The target was the ribonuclease VapC24 from Mycobacterium tuberculosis. Its binding site for an antibody Fv comprised a helix near the N-terminus, a neighboring helix and loop, and the C-terminal tail.

Target sequence: MLSIDTNILLYAQNRDCPEHDAAAAFLVECAGRADVAVCELVLMELYQLLRNPTVVTRPLEGPEAAEVCQTFRRNRRWALLENAPVMNEVWVLAATPRIARRRLFDARLALTLRHHGVDEFATRNINGFTDFGFSRVWDPITSDG

Starting design: VH: QVQLQESGPGLVKPSETLSLTCTVSGFSVSDYAWHWVRQAPGKGLEWLGVISFNGITYYNTPFTSRLTISVDTSKNQFSLKLSSVTAADTAVYYCARLAIYSDTHWGQGTLVTVSS VL: EIVLTQSPDFQSVTPKEKVTITCRASQSVGSRLHWYQQKPDQSPKLLIKHASTLESGIPSRFSGSGSGTDFTLTINSLEAEDAATYYCQQLRSLPYTFGQGTKLEIK

Modelled complex:
């Protein structure tokens, strides 16, 4: 089962970035697959990024950003993944000396995906996700897949 | 088995809107991404755009102001409208499902002539 | 957008000969490239998917190779029914683009 990170979804929505055309092609390709899952943690982050003028040149208003996220949630072929009981493991990781602050949020997402049986993960941040037991972590914008 | 069939007027007057419908059999139109491609007489293939399963559309740059692709889930169809047509829009129009990691399907194509 | 340039534009060929058609991309497409055959008044027919995978029902005399920017379609022993126009298509980036076509005729 494949899941898709926030950065890929953001690029596919953001026509003002150079990654748009490849990210959009990847999502079009995923439309034919029945083994894709999208996590609510990813959609919540997408909502925030689409509204953030530091991240996107043309930020969306709340209703528009919510509608973008809802289009992914209404896909009847894709699984929609909720949270999972992974926070004890996240807090063990949090005690790692000199851990980057962002690392905890990536760990929560990765552990949540693994709990739900996701074994392949498409992301721009390959290095952030290689240590969580995915059989495959790759960047569909720069790689064949 | 997936089948795609284009339908619509074969003759359109200049400055009017070209309108075509693709009827999908064998699968739900909501389950895949659907493409339009055209081919002018004696010329190569030109990708026009796609509508994805979630209603998101992507249009080829020359067509962004004139092209609309939409879905009618109740009829299991998707449609193309191309406004302000000229003789340069005379072509065979194909509906298609284009993919690397899943099946590719093409309709039979329908010739649309733009003429006074 | 990614431009695909095919070579040659046209070739007159003798049955049973080996035919090679090339497709060069202006940017890397990885292996996300299809080859089609199109006969007059017909839809494009998929021959080779994902650069090198033979589509079900296509004769084994057809093969594809390459990755990145340089791709080749090969017909090892040409048959009369192979007279057609051949197109490459990239599926790496939107807009999807096609090569200009290569027309094969039988001598």
């Amino acid at each position: 089962m494949l899941s898709i990170d926030t950065n890929i979804l953001l690029y596919a929505q953001n026509r003002d970035c150079p990654e748009h055309d490849a990210a959009a092609a990847f999502l079009v390709e995923c439309a034919g697959r029945a083994d894709v899952a999208v996590c609510e943690l990813v959609l919540m982050e997408l909502y925030q990024l689409l509204r953030n003028p530091t991240v996107v040149t043309r930020p969306l208003e709340g209703p528009e950003a919510a509608e973008v996220c809802q289009t992914f949630r209404r896909n009847r072929r894709w699984a929609l993944l909720e949270n999972a009981p992974v926070m004890n493991e996240v807090w063990v990781l949090a005690a790692t000396p000199r851990i980057a602050r962002r690392r905890l949020f990536d760990a929560r997402l990765a552990l949540t995906l693994r709990h739900h049986g996701v074994d392949e993960f498409a992301t721009r941040n390959i290095n952030g996700f290689t240590d969580f037991g995915f059989s495959r972590v790759w960047d569909p914008i720069t790689s064949d897949g | 088995q997936v089948q795609l069939q284009e339908s619509g007027p074969g003759l359109v007057k200049p400055s009017e809107t070209l309108s075509l419908t693709c009827t999908v059999s064998g699968f739900s139109v909501s389950d895949y991404a659907w493409h339009w491609v055209r081919q002018a007489p004696g010329k190569g293939l030109e990708w026009l755009g796609v509508i994805s399963f979630n209603g998101i559309t992507y249009y080829n740059t020359p067509f962004t102001s004139r092209l609309t692709i939409s879905v009618d889930t109740s009829k299991n169809q998707f449609s193309l409208k191309l406004s302000s047509v000229t003789a340069a829009d005379t072509a065979v129009y194909y509906c298609a499902r284009l993919a690397i990691y899943s099946d590719t399907h093409w309709g039979q194509g329908t010739l649309v002539t733009v003429s006074s | 957008e990614i431009v695909l340039t095919q070579s040659p534009d046209f070739q007159s060929v003798t049955p049973k000969e080996k035919v090679t058609i090339t497709c060069r991309a202006s940017q890397s497409v990885g292996s996300r490239l299809h080859w089609y055959q199109q006969k007059p008044d017909q839809s494009p027919k998929l021959l080779i998917k994902h650069a090198s995978t033979l589509e079900s029902g296509i004769p084994s005399r057809f093969s594809g190779s390459g990755s990145g920017t340089d791709f080749t379609l090969t017909i090892n022993s040409l048959e009369a029914e192979d007279a057609a126009t051949y197109y490459c298509q990239q599926l790496r980036s939107l807009p999807y683009t096609f090569g200009q076509g290569t027309k094969l005729e039988i001598k």

All structures and binding effects described here were computed, not measured. Numbering runs sequentially along each chain.

The target's main helix offered nonpolar A24, A25, L27, V28 and A31 beside acidic D21 and E29. The neighboring patch spanned T71 to W78, and the tail contributed P140 to D144.

## Mutant 1

Heavy-chain Y101P was paired with light-chain S93A. Y101 had hydrogen-bonded to target E29 and D144, and S93 had rested against target D21. When the pair was modeled, the complex was destabilized. A93 kept its contact, but P101 lost both bonds and lay against target G32 and R33. Proline lacks a backbone NH, which may explain the lost bond to E29.

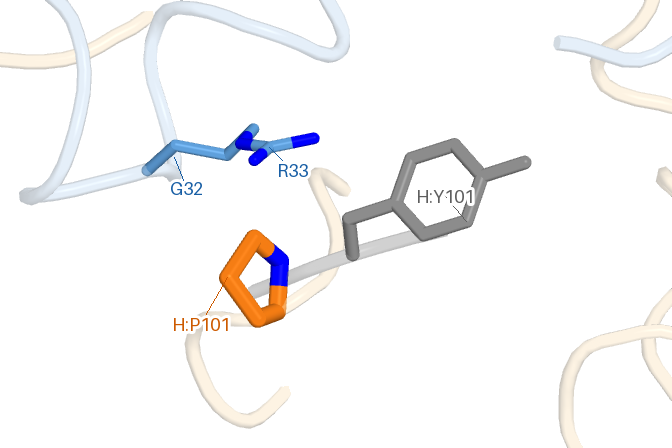
Heavy-chain Y101P near target G32 and R33, with the old binder laid onto the new pose (old side chain gray, new orange, target blue). Dashes in these pictures mark polar contacts in a single prediction; the text goes by what most predictions agree on, which may be fewer bonds.

## Mutant 2

Heavy-chain Y58F/A99P came with light-chain R92Y. On the target, Y58 had covered H20, A24 and V28, A99 had grazed E29, and R92 had bonded to the I141 backbone. Carrying these, the binder was predicted to bind far worse than the starting design. Y92 kept that bond, but F58 made only faint contact, and heavy-chain Y101 lost its backbone bond to E29. Lost packing and a proline-constrained loop were both plausible causes.

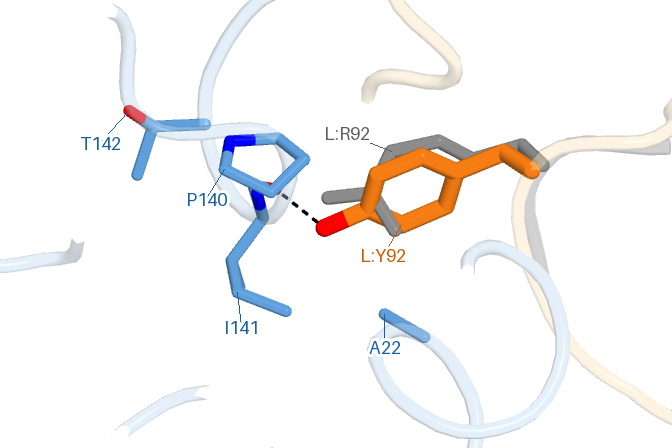
Light-chain R92Y beside target A22 and I141.

## Mutant 3

Light-chain R32L replaced an arginine that hydrogen-bonded to the target backbone at P140 and S143. Introduced into this binder, it had essentially no predicted effect. Leucine gave up both bonds while still touching target D144, suggesting they were dispensable here.

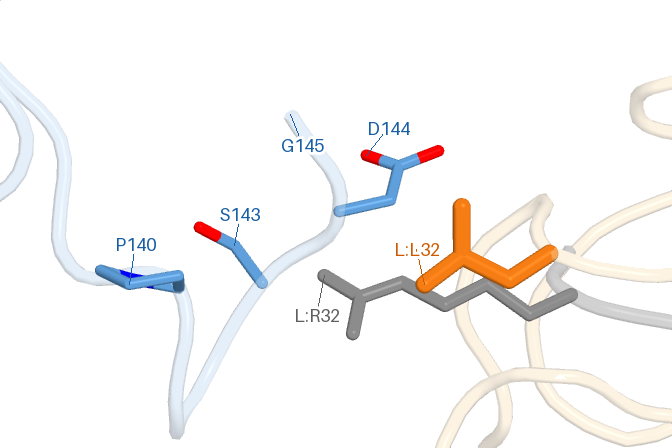
Light-chain R32L with target P140, S143 and D144.

## Mutant 4

Heavy-chain N54G removed a side chain that brushed target T71 and F72. Predicted binding improved slightly, making this the best design so far. Glycine only skimmed T71, and the contacts did not explain the gain.

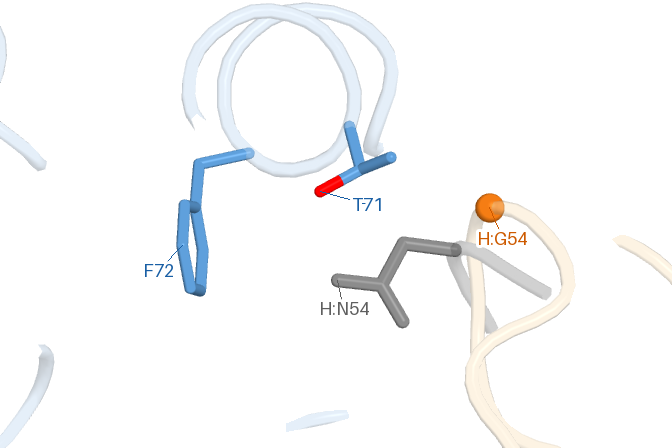
Heavy-chain N54G near target T71 and F72.

## Mutant 5

Heavy-chain V50Y accompanied light-chain R32N. V50 had sat against target V28, while R32 now only grazed target S143. The computed verdict was a large loss. The binder could not be placed reliably, leaving its contacts unknown. Since light-chain position 32 had tolerated leucine, crowding of V28 by the bulky tyrosine seemed the likelier cause.

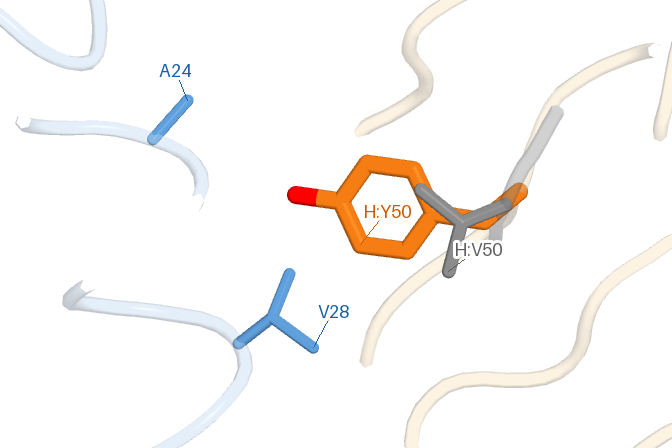
Heavy-chain V50Y with target A24 and V28.

## Mutant 6

Heavy-chain I100K joined light-chain G30N. The I100 backbone had bonded to target E29, and G30 had scarcely reached target D144. Set against the best design so far, this mutant was predicted to be an equivalent binder. K100 formed a salt bridge with E29 and N30 leaned on D144, but heavy-chain positions 100 and 101 lost their backbone bonds to E29, perhaps cancelling any benefit.

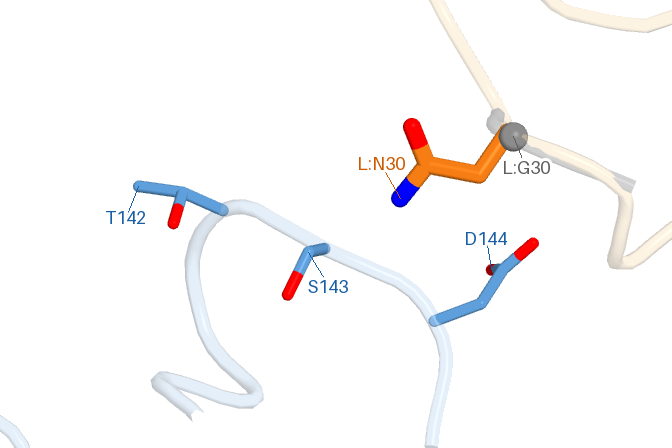
Light-chain G30N beside target T142, S143 and D144.

## Mutant 7

Heavy-chain F53I/A99H replaced a ring nestled among target A31, T71, F72, N75 and W78, and an alanine near target E29. In the model, the complex was slightly destabilized. H99 bonded to the E29 backbone, but I53 no longer reached T71 or F72, a loss that may have outweighed the new bond.

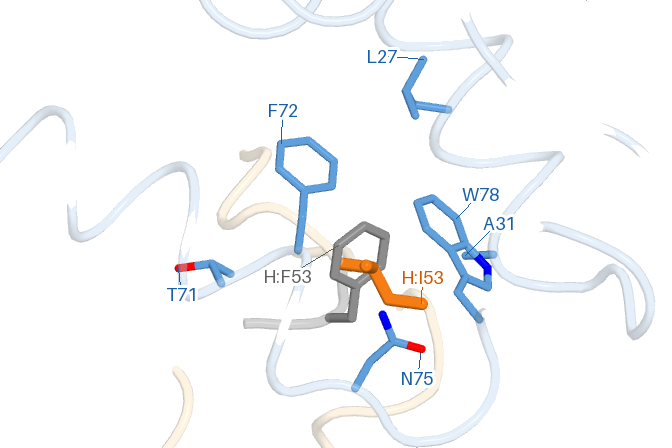
Heavy-chain F53I among target A31, T71, F72 and W78.

## Mutant 8

Heavy-chain Y101R was combined with light-chain R92H. The old residues had hydrogen-bonded to target E29 and I141, respectively. With both substitutions, the binder was expected to bind like the best design so far. Both bonds survived. R101 also bonded to the target's tail, but repulsion from nearby target R33 and R136 may have offset that.

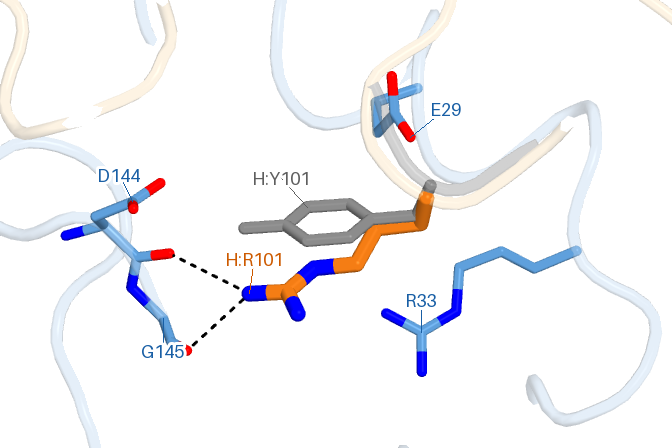
Heavy-chain Y101R with target E29, R33, D144 and G145.

## Mutant 9

Light-chain S93F enlarged a residue in light contact with target D21, A22 and A25. The substitution had no appreciable effect on modeled binding. The ring lay on D21 and A22, possibly too exposed there to contribute much.

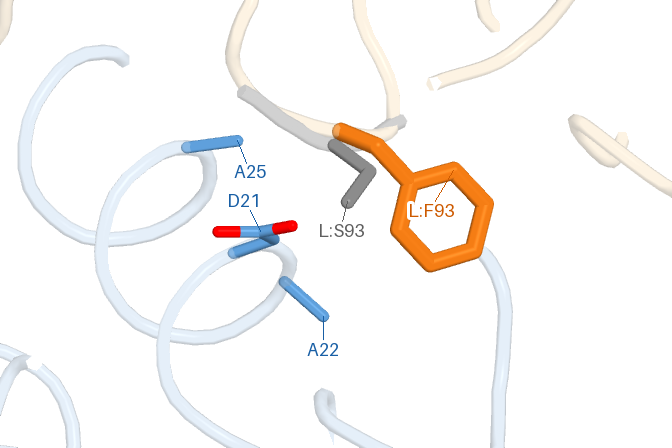
Light-chain S93F beside target D21, A22 and A25.

## Mutant 10

Heavy-chain D31Q came with light-chain S28H. D31 had rested on target R77, while S28 had no lasting contact. Predicted binding worsened. Q31 touched target R76 and R77, and H28 brushed the tail. Removing a negative charge beside two arginines was the likelier cost.

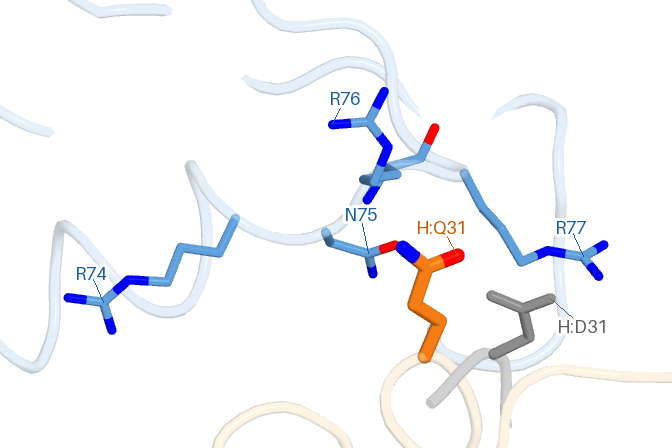
Heavy-chain D31Q near target R76 and R77.

## Mutant 11

Light-chain S28Y changed the same unengaged serine, this time alone. The computed verdict was neutral. Even tyrosine hardly reached target T142 to D144, suggesting a peripheral position.

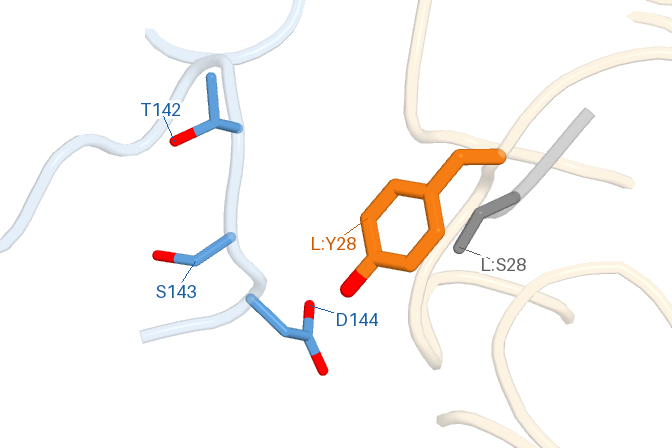
Light-chain S28Y with target T142, S143 and D144.

## Mutant 12

Heavy-chain F53P/I56F accompanied light-chain R32K. On the target, F53 had occupied the patch around W78, I56 had grazed Q13 and T71, and R32 had grazed S143. This mutant was predicted to match the best design so far. P53 retained only target A31, but F56 met A24 and K32 formed salt bridges with E29 and D144, possibly compensating for the missing ring.

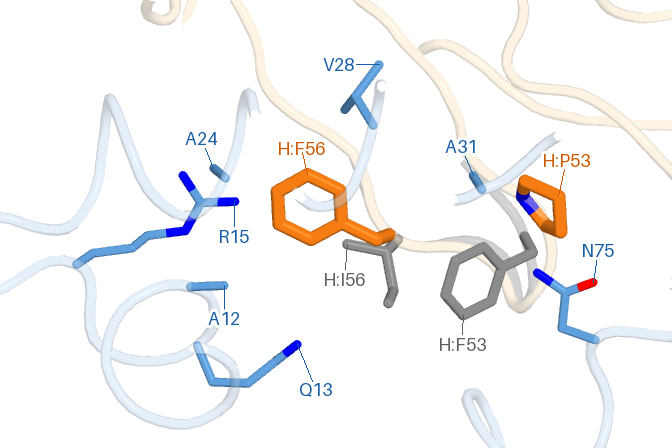
Heavy-chain F53P/I56F with target A24, V28, A31 and N75.

## Mutant 13

Heavy-chain T57K/Y58W altered a threonine whose backbone bonded to target R15 and a tyrosine spanning target H20, A24 and V28. When the pair was modeled, the complex was essentially unaffected. K57 disengaged, while W58 lay against R15 and hydrogen-bonded to H20, apparently an even trade.

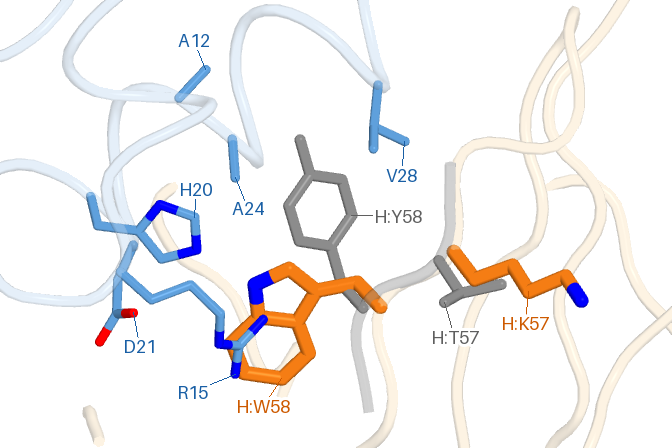
Heavy-chain T57K/Y58W near target R15, H20, A24 and V28.

## Mutant 14

Heavy-chain A99H joined light-chain S93R. A99 had lightly touched target E29, and S93 target D21, A22 and A25. Carrying both, the binder was predicted to bind worse than the best design so far. H99 and R93 bonded to the target backbone at E29 and P18, respectively, but heavy-chain I100 and Y101 lost their backbone bonds to E29. Both mutants containing A99H lost ground, hinting that histidine fitted poorly, though it was never tested alone.

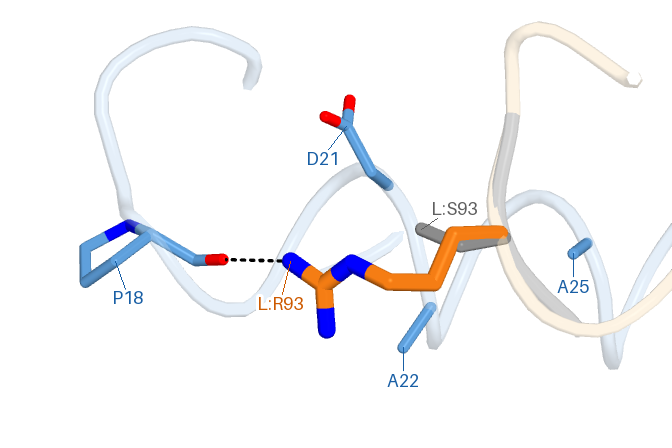
Light-chain S93R with target P18, D21 and A22.

## Mutant 15

Light-chain G30L/R92H replaced a glycine that skimmed target D144 and an arginine bonded to target I141. Together they improved predicted binding and were carried forward. L30 lay along target T142, S143 and D144, H92 rested on I141, and light-chain S31 and R32 regained hydrogen bonds to the tail. R92H had been part of a neutral pair, so leucine steadying the tail was the likelier, though unproven, explanation.

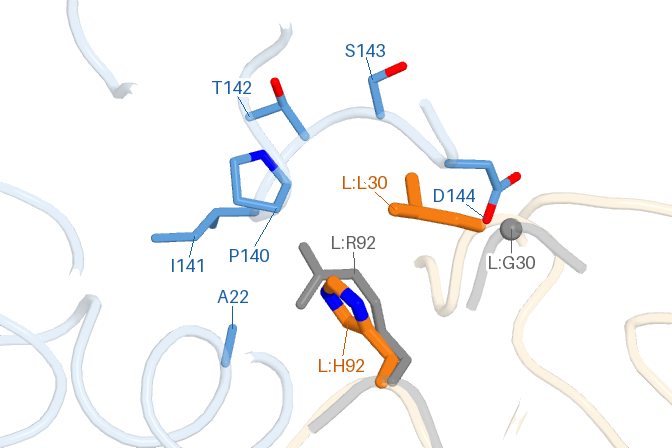
Light-chain G30L/R92H along target P140 to D144.

## Mutant 16

Heavy-chain G54N came with light-chain H92K/Y96F. On the target, G54 had grazed T71, H92 had covered I141, and Y96 had brushed A25 and V28. Predicted binding held, and the mutant was not kept. N54 and F96 sat closer against those same partners, while K92 exchanged packing for a bond to the I141 backbone. Small effects may have cancelled.

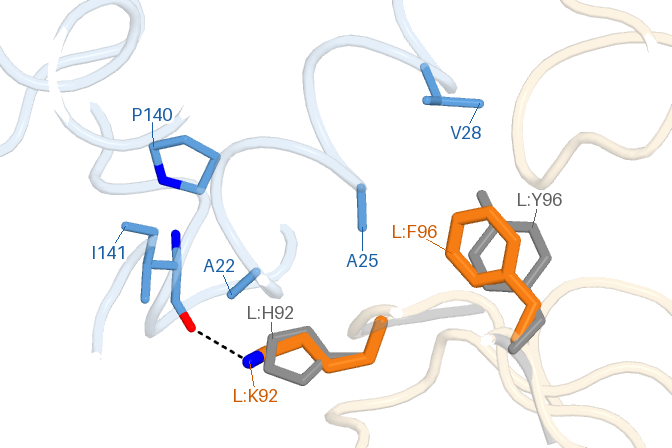
Light-chain H92K/Y96F with target A25, V28 and I141.

## Mutant 17

Heavy-chain S52L/G54N was combined with light-chain Y96F. All three old residues had made only faint target contacts: S52 with V28 and A31, G54 with T71, and Y96 with A25 and V28. Set against the best design so far, this mutant was a stronger predicted binder and took its place. L52 settled onto target L27, V28 and A31, while N54 and F96 packed as in mutant 16. That comparison suggested leucine burying the nonpolar helix face as the main cause, although the two mutants also differed at light-chain position 92.

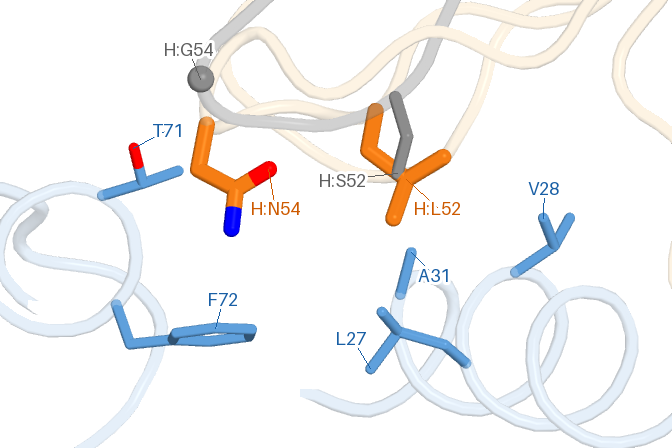
Heavy-chain S52L/G54N with target L27, V28, A31 and T71.

## Mutant 18

Heavy-chain A99N replaced the alanine at the edge of target E29. The modeled complex was about as stable as before. Asparagine only skimmed target E29 and G32. Heavy-chain Y101 lost two hydrogen bonds, perhaps partly balanced by a new backbone bond between heavy-chain Y32 and target A31.

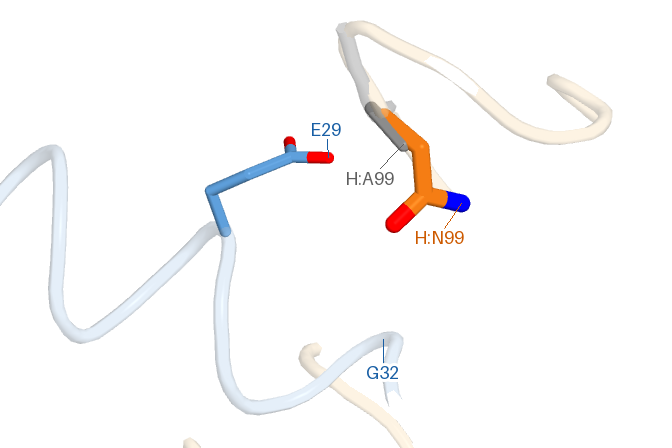
Heavy-chain A99N near target E29 and G32.

## Mutant 19

Light-chain F96L removed the ring lying on target A25 and V28. Carrying it, the binder was expected to bind like the best design so far. Leucine made no persistent contact, implying that the ring's packing had contributed little.

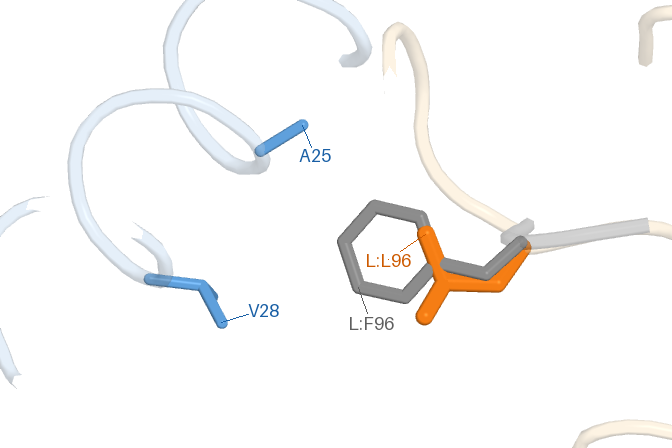
Light-chain F96L with target A25 and V28.

## The overall best design

Mutant 17 was the overall best, with far better predicted binding than the start. It carried heavy-chain S52L and light-chain G30L/R92H/Y96F, while heavy-chain position 54 had returned to asparagine.

Final design: VH: QVQLQESGPGLVKPSETLSLTCTVSGFSVSDYAWHWVRQAPGKGLEWLGVILFNGITYYNTPFTSRLTISVDTSKNQFSLKLSSVTAADTAVYYCARLAIYSDTHWGQGTLVTVSS VL: EIVLTQSPDFQSVTPKEKVTITCRASQSVLSRLHWYQQKPDQSPKLLIKHASTLESGIPSRFSGSGSGTDFTLTINSLEAEDAATYYCQQLHSLPFTFGQGTKLEIK

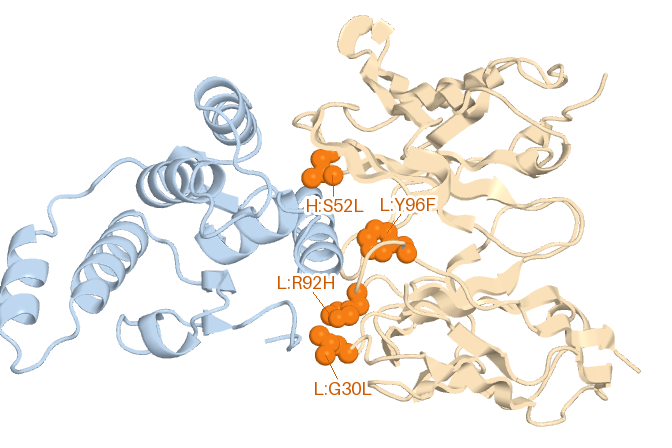
The whole final complex, with the target pale blue, the binder pale orange and side chains that differ from the start as orange spheres.

The predictions favored moderately sized nonpolar side chains over the target's main helix: valine at heavy-chain 50 and leucine at 52 around target V28, flanked by tyrosine or tryptophan at 58. Heavy-chain F53 suited the patch around target W78, although its loss appeared compensable. An acidic residue at heavy-chain 31 complemented target R77, and the backbone of heavy-chain 100 and 101 held target E29.

Along the target's tail, the favored combination was light-chain L30 and H92, with polar S31 and R32 supplying hydrogen bonds. Light-chain positions 28, 32, 93 and 96 each tolerated a lone substitution, so a visible contact did not always matter to predicted binding.

The predictions argued against a bulky ring at heavy-chain 50, proline at heavy-chain 99 or 101, histidine at heavy-chain 99, and removing the charge at heavy-chain 31. Each of these cautions was inferred from mutants carrying more than one substitution.